# A helical minibinder against Gp40

The target was Gp40, or possibly one domain of it, a short and largely helical chain.

Target sequence: MPLLSHYAVTTGLADTAHIIHHTGGTLRTATDIASRINTLNPDIDLDHQINQLLSIETDLYNIYKTINTILQEQA

The site ran along its helices and took in a few loop residues, a mostly aliphatic surface interspersed with polar and acidic groups. The starting binder had 70 residues, arranged as two helices joined by an acidic loop.

Starting binder: MSRREKSSKLAAALARLRRIISSIISKLESVASDSEDDSDDDDDLNPFLPALREATRGLRDAIEELEAEE

A model of the two together, with the target as the first chain:
Amino acid sequence: MPLLSHYAVTTGLADTAHIIHHTGGTLRTATDIASRINTLNPDIDLDHQINQLLSIETDLYNIYKTINTILQEQA
Amino acid sequence: MSRREKSSKLAAALARLRRIISSIISKLESVASDSEDDSDDDDDLNPFLPALREATRGLRDAIEELEAEE
Repeated sequence: MPLLSHYAVTTGLADTAHIIHHTGGTLRTATDIASRINTLNPDIDLDHQINQLLSIETDLYNIYKTINTILQEQA
Repeated sequence: MSRREKSSKLAAALARLRRIISSIISKLESVASDSEDDSDDDDDLNPFLPALREATRGLRDAIEELEAEE
């Protein structure tokens, strides 16, 4: 594997980890908004969607950790 | 397992999560349509849908980074 190809793949993973970390924050914001909507408009039942978003946030964090582990193994 | 196979698996996992978020967006858009006036009801859901759409764009970008050949 050429050194530049290895560097380019490693750089792409670091960018991916950063994007995922930011996306997790965005999902946390969406979950907080959904909770507020449930409080203000009880006829809009978002409990299931809130639980899905929490599960997705957890899965994103685990993927983020996996990418960082791969990056550390390559360093 | 090769690096491309690892990246493909991670991209597939992200794609699954993105599809779930898109399903939530579709449900919310359907609820808004069931209201009599879309523009009046957007205020209650306005910040929620943009946040979900931004998240799907973030996942799309991450998938593209993982699938890019360099």

All structures and outcomes here are computational predictions, with no experimental check. Each mutant was built on, and compared with, the best binder up to that point, called the working design.

## The two helices

The first mutant combined L17H and V31I in helix 1. L17 had packed on target I56, D59 and L60, while V31 had no steady contact. This binder was predicted to bind more strongly than the start and became the working design. The pose shifted, placing H17 on target I63 and I67, and I31 on target Q49, Q52 and L53. The extra carbon at 31 may have extended the packing, though neither substitution was tried alone.

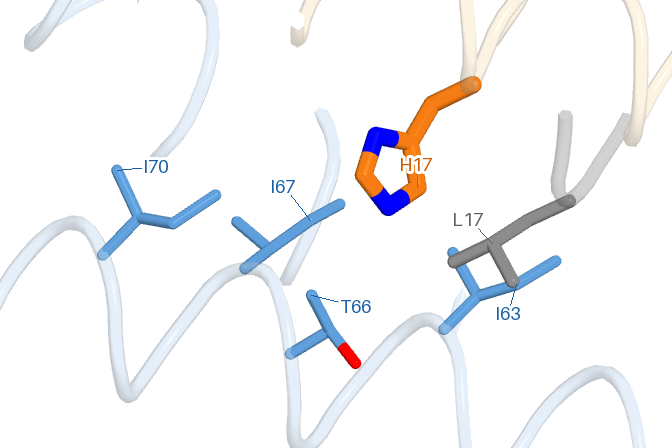
L17H near target I63, T66, I67 and I70, with the old binder laid onto the new pose, the old side chain gray, the new one orange and target residues blue. The close-ups each come from a single predicted structure, whose polar contacts are dashed; the description keeps to bonds found in a majority of the models.

A55W and A62F enlarged two helix 2 alanines, which had rested on target T26 and L27 and on target I19, respectively. Swapped into the working design, they severely impaired predicted binding and were discarded. The complex could no longer be placed reliably. Probably one or both rings were too bulky where the helix lay close to the target.

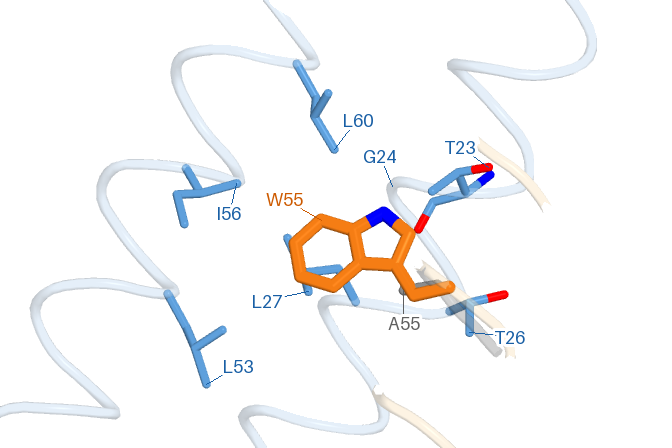
A55W laid onto the earlier design's pose, among target residues including T23, T26 and L27.

## The loop and its flanking helices

Next came K6R and D44E. K6, in helix 1, had grazed target Q74, and the loop's D44 had packed on target I44. The pair tended to leave predicted binding alone and was not kept. Both residues retained their charges and their contacts, which probably explains the tie.

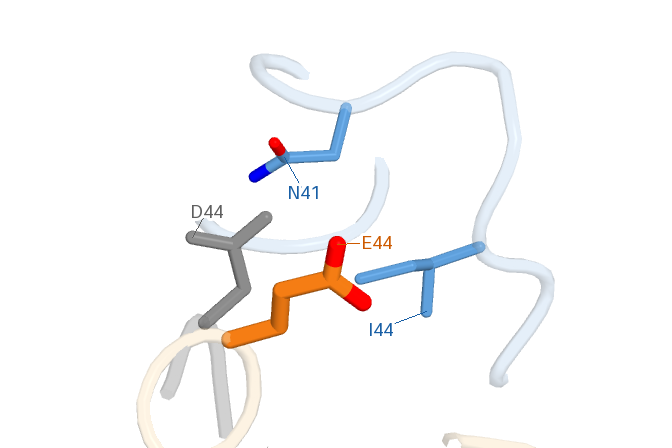
D44E beside target N41 and I44.

I24Y and D44L replaced an isoleucine lightly touching target I56, D59, L60 and I63, and the aspartate on target I44. The prediction was a loss, and both were dropped. Y24 packed on target I56 and D59 and hydrogen-bonded to the latter, while L44 lay on target N41 and I44. A polar ring may suit that greasy patch poorly, but the loop substitution could equally have been responsible.

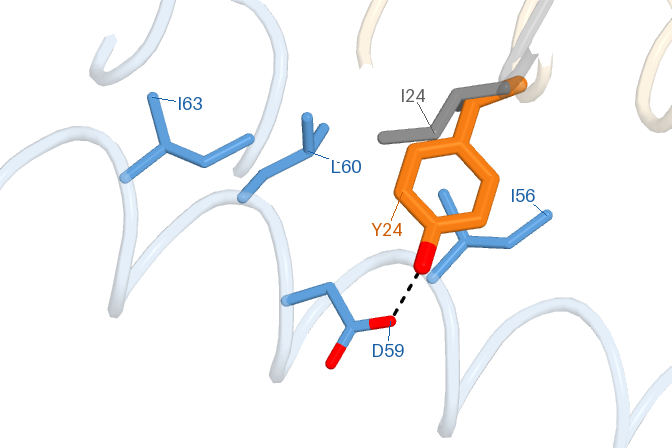
I24Y with target I56, D59, L60 and I63.

D42R reversed the charge of a loop residue with no steady target contact. The modelled interface was likely worse than the working design's, so D42 stayed. The arginine found no partner either, yet the pose shifted, with binder L14 leaving target L13 and H17 leaving target I63. Local contacts did not explain this.

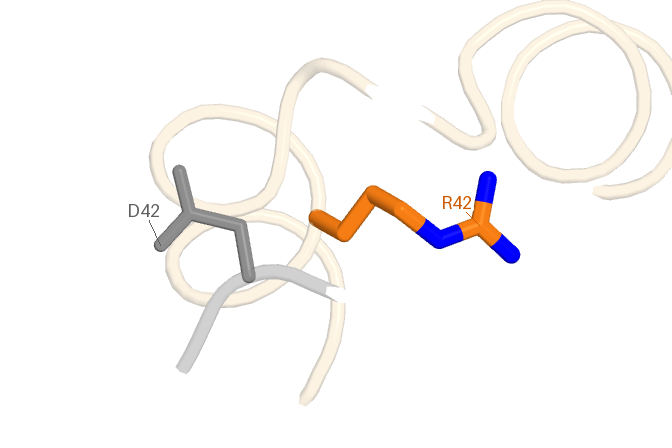
D42R with the old binder laid onto the new pose and no target residue close enough to draw.

D44T, on its own, replaced the aspartate lying against target I44. After this substitution the binder was expected to bind more loosely, and it was set aside. T44 made no steady contact, and helix 1 slipped off the same partners. The aspartate may help set the loop's shape, and through it the placement of the helices.

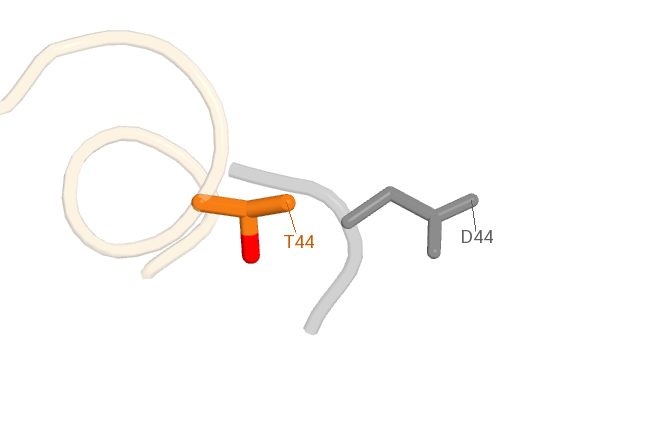
D44T with the old binder laid onto the new pose and no target residue within drawing range.

D44T was then paired with A51G, removing both the aspartate on target I44 and a helix 2 methyl group on target A30. This mutant was predicted to bind more weakly and was not retained. In a shifted pose, T44 reached target I37 and G51 only brushed target T26. Glycine tends to destabilize helices, but D44T had already lost alone, so the cost of A51G was unclear.

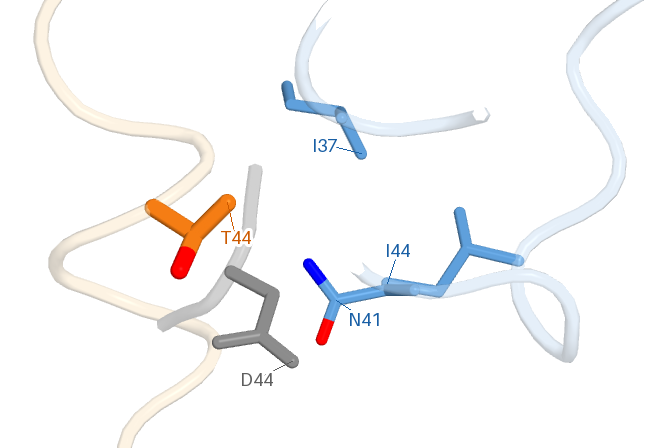
D44T with target I37, N41 and I44.

## The middle of the interface

K27R and A55V altered one residue in each helix. K27 had just reached target I56, and A55 still sat on target T26 and L27. Together they boosted predicted binding and entered the working design. R27 packed on target I56, hydrogen-bonded to target S55 and formed a salt bridge with target D59, while V55 added target T23 to the alanine's partners. Arginine's broad head group can serve two polar partners, and valine apparently fitted where tryptophan may not have. Either could account for the gain.

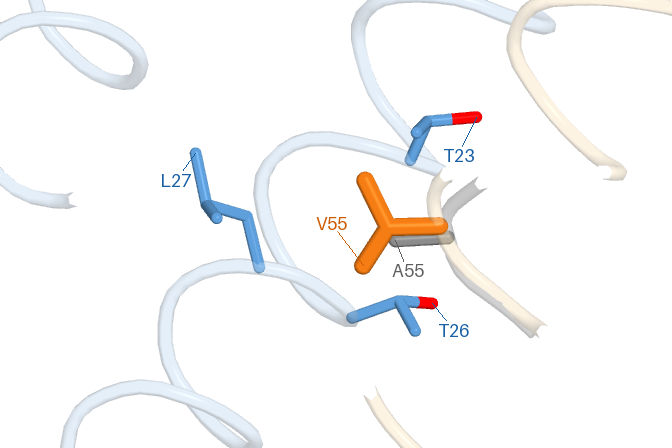
A55V against target T23, T26 and L27.

## Toward the binder's ends

L10V and L28I changed two helix 1 leucines, the first packed on target V9 and Q74, the second on target I56. They tended to leave computed binding unchanged, and the leucines stayed. V10 only skimmed target V9, I70 and Q74, while I28 kept the contact with I56. Both positions seemed to tolerate another aliphatic shape.

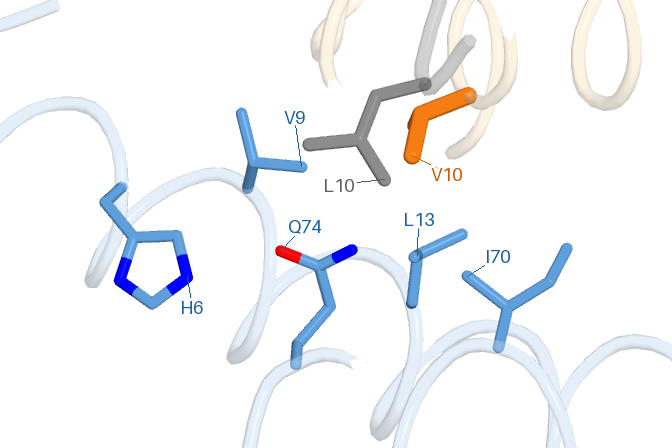
L10V near target H6, V9, L13, I70 and Q74.

L10D and D44L replaced the leucine on target V9 and Q74 and the aspartate on target I44. The prediction for this pair was a loss, and neither was adopted. D10 gave up the packing and sat near target E73, a plausible source of repulsion. However, L44, again on target N41 and I44, had now appeared in two weaker mutants and may have contributed.

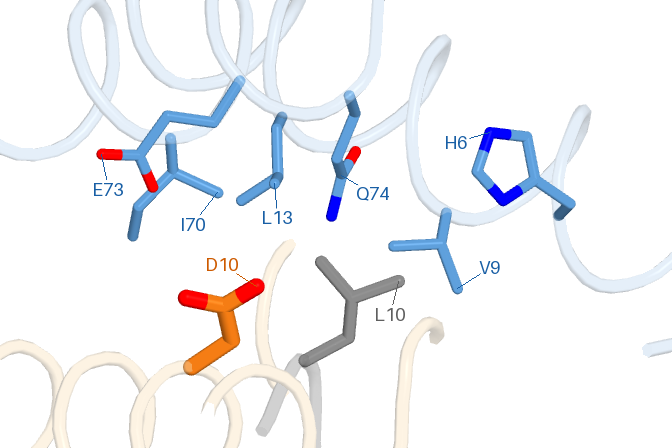
L10D among target residues including V9, I70, E73 and Q74.

E69L, at the end of helix 2, replaced a glutamate that packed on target V9 and G12 and hydrogen-bonded to the V9 backbone. The modelled interface was likely better, and this became the working design. L69 packed on target G12 and L13, and binder I21 and I24 picked up target I63 and L60, respectively. Glycine leaves an opening on a helix surface, and covering it with leucine was probably worth more than the lost hydrogen bond.

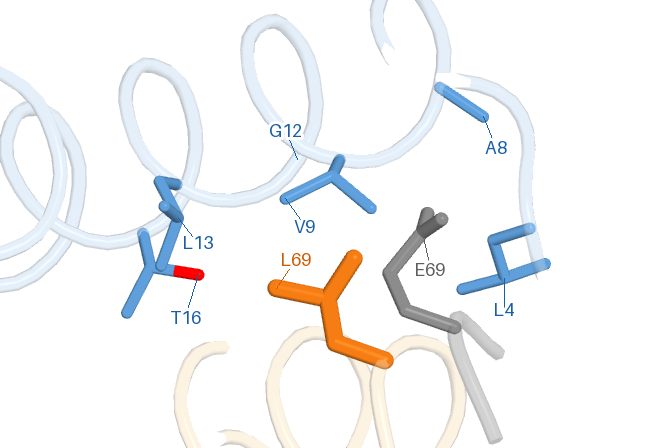
E69L with target residues including V9, G12, L13 and T16.

## Along both helical faces

I21V removed one carbon from the helix 1 residue packed on target I63. Afterwards the binder was expected to bind more loosely, so isoleucine remained. The pose shifted, V21 made only glancing contact with target L53 and I56, and binder H17 lost target I63 and T66. Isoleucine's extra reach seemed to help hold this placement.

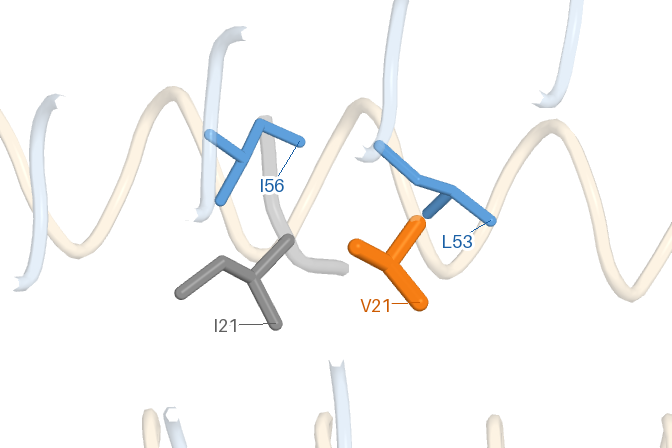
I21V near target L53 and I56, with the old binder laid onto the new pose.

S7I and D41V replaced a helix 1 serine grazing target L3 and a loop aspartate with no steady contact. This binder was predicted to bind about as strongly as the working design and was not taken forward. I7 packed on target L13 and V41 on target I44, but the pose shifted and binder L14 and H17 lost contacts. The new packing may simply have offset the losses.

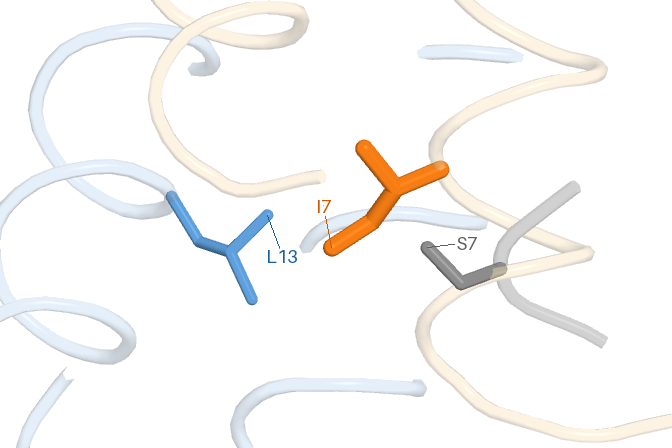
S7I beside target L13, with the old binder laid onto the new pose.

L69R changed the leucine on target G12 and L13. Swapped into the working design, it impaired predicted binding and was dropped. R69 stayed on G12 and formed a salt bridge with target D15, but lost L13. Since leucine outperformed both glutamate and arginine, nonpolar packing appeared to matter more here than either polar interaction.

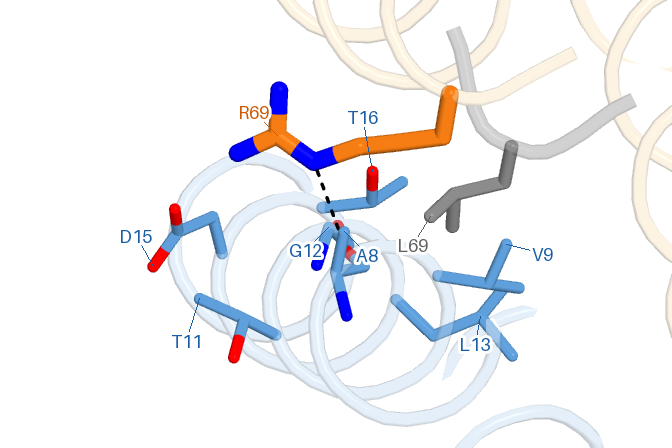
L69R with target residues including G12, L13 and D15.

L28F and L52F replaced one leucine packed on target I56 and another lightly touching target A30 and L53. The pair greatly worsened computed binding and was rejected. The binder adopted a different pose, with F28 on target L46 and Q49 and F52 on target I37 and I44. The earlier arrangement probably had no room for one or both rings.

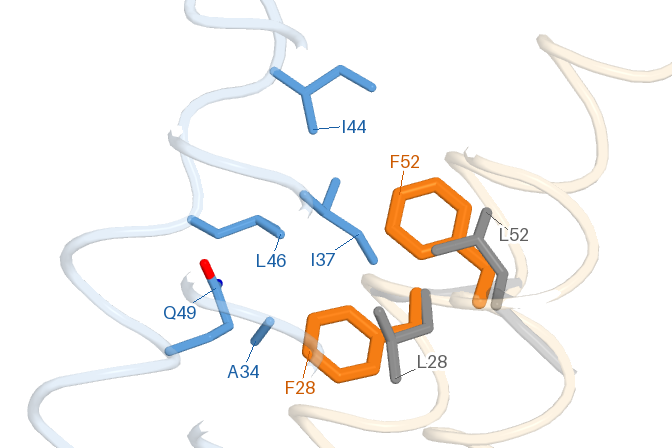
L28F and L52F near target A34, I37, I44, L46 and Q49, with the old binder laid onto the new pose.

I24H and V55T made two aliphatic positions polar. I24 had packed on target I56 and L60, and V55 on target T23, T26 and L27. The prediction was a loss, leaving the working design unchanged. H24 hydrogen-bonded to target D59, and T55 to target T26 and the backbone of T26 and L27. Packing on L60 and T23 by these residues disappeared, as did binder R27's bonds to target S55 and D59. Histidine may have competed with the arginine, though T55 could share the blame.

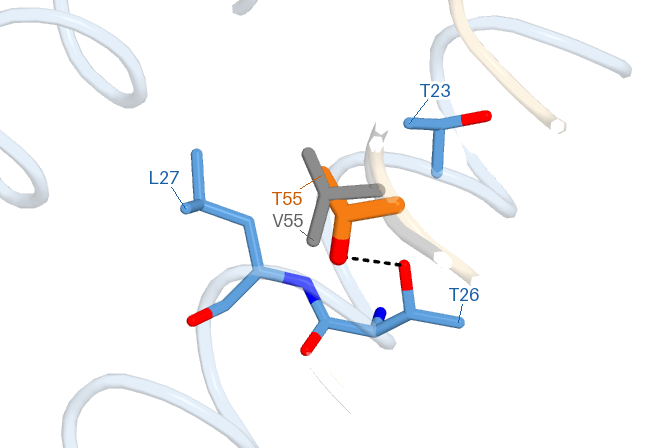
V55T against target T23, T26 and L27.

## What Gp40 wants from a binder

The best design carried L17H, K27R, V31I, A55V and E69L. Its modelled interface was confident, and its predicted binding far better than the start's.

Final binder: MSRREKSSKLAAALARHRRIISSIISRLESIASDSEDDSDDDDDLNPFLPALREVTRGLRDAIEELEALE

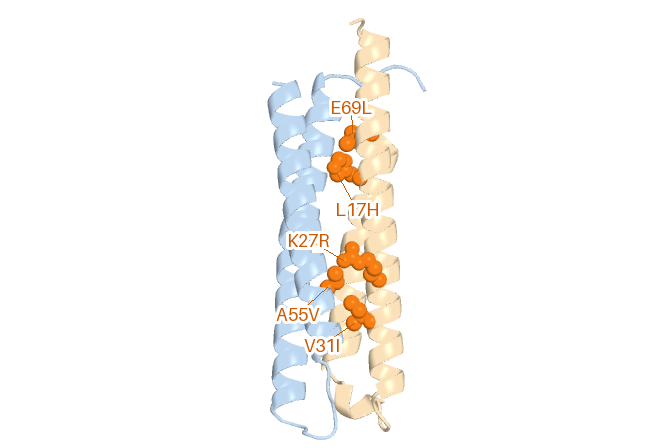
The final complex, with the target pale blue, the binder pale orange and side chains that differ from the start as orange spheres.

The predictions favored medium-sized aliphatic side chains along both helices. In helix 1, I21 joined H17 and I20 on target I63, I24 and L28 met target I56, and I31 covered target Q49, Q52 and L53. In helix 2, V55 fitted target T23, T26 and L27, and L69 covered target G12 and L13. Binder F48, never varied, lay on target A30, A34, L46 and L53. The favored design also had arginine at 27, paired with target S55 and D59, and kept the loop aspartates at 42 and 44, although glutamate at 44 seemed acceptable.

The predictions disfavored charge at binder position 69 and a shorter side chain at 21. On evidence from double mutants only, they also argued against large rings at 55 and 62 or at 28 and 52, polar residues at 24 and 55, and an acid at 10. New hydrogen bonds and salt bridges generally did not pay when they came at the expense of nonpolar packing.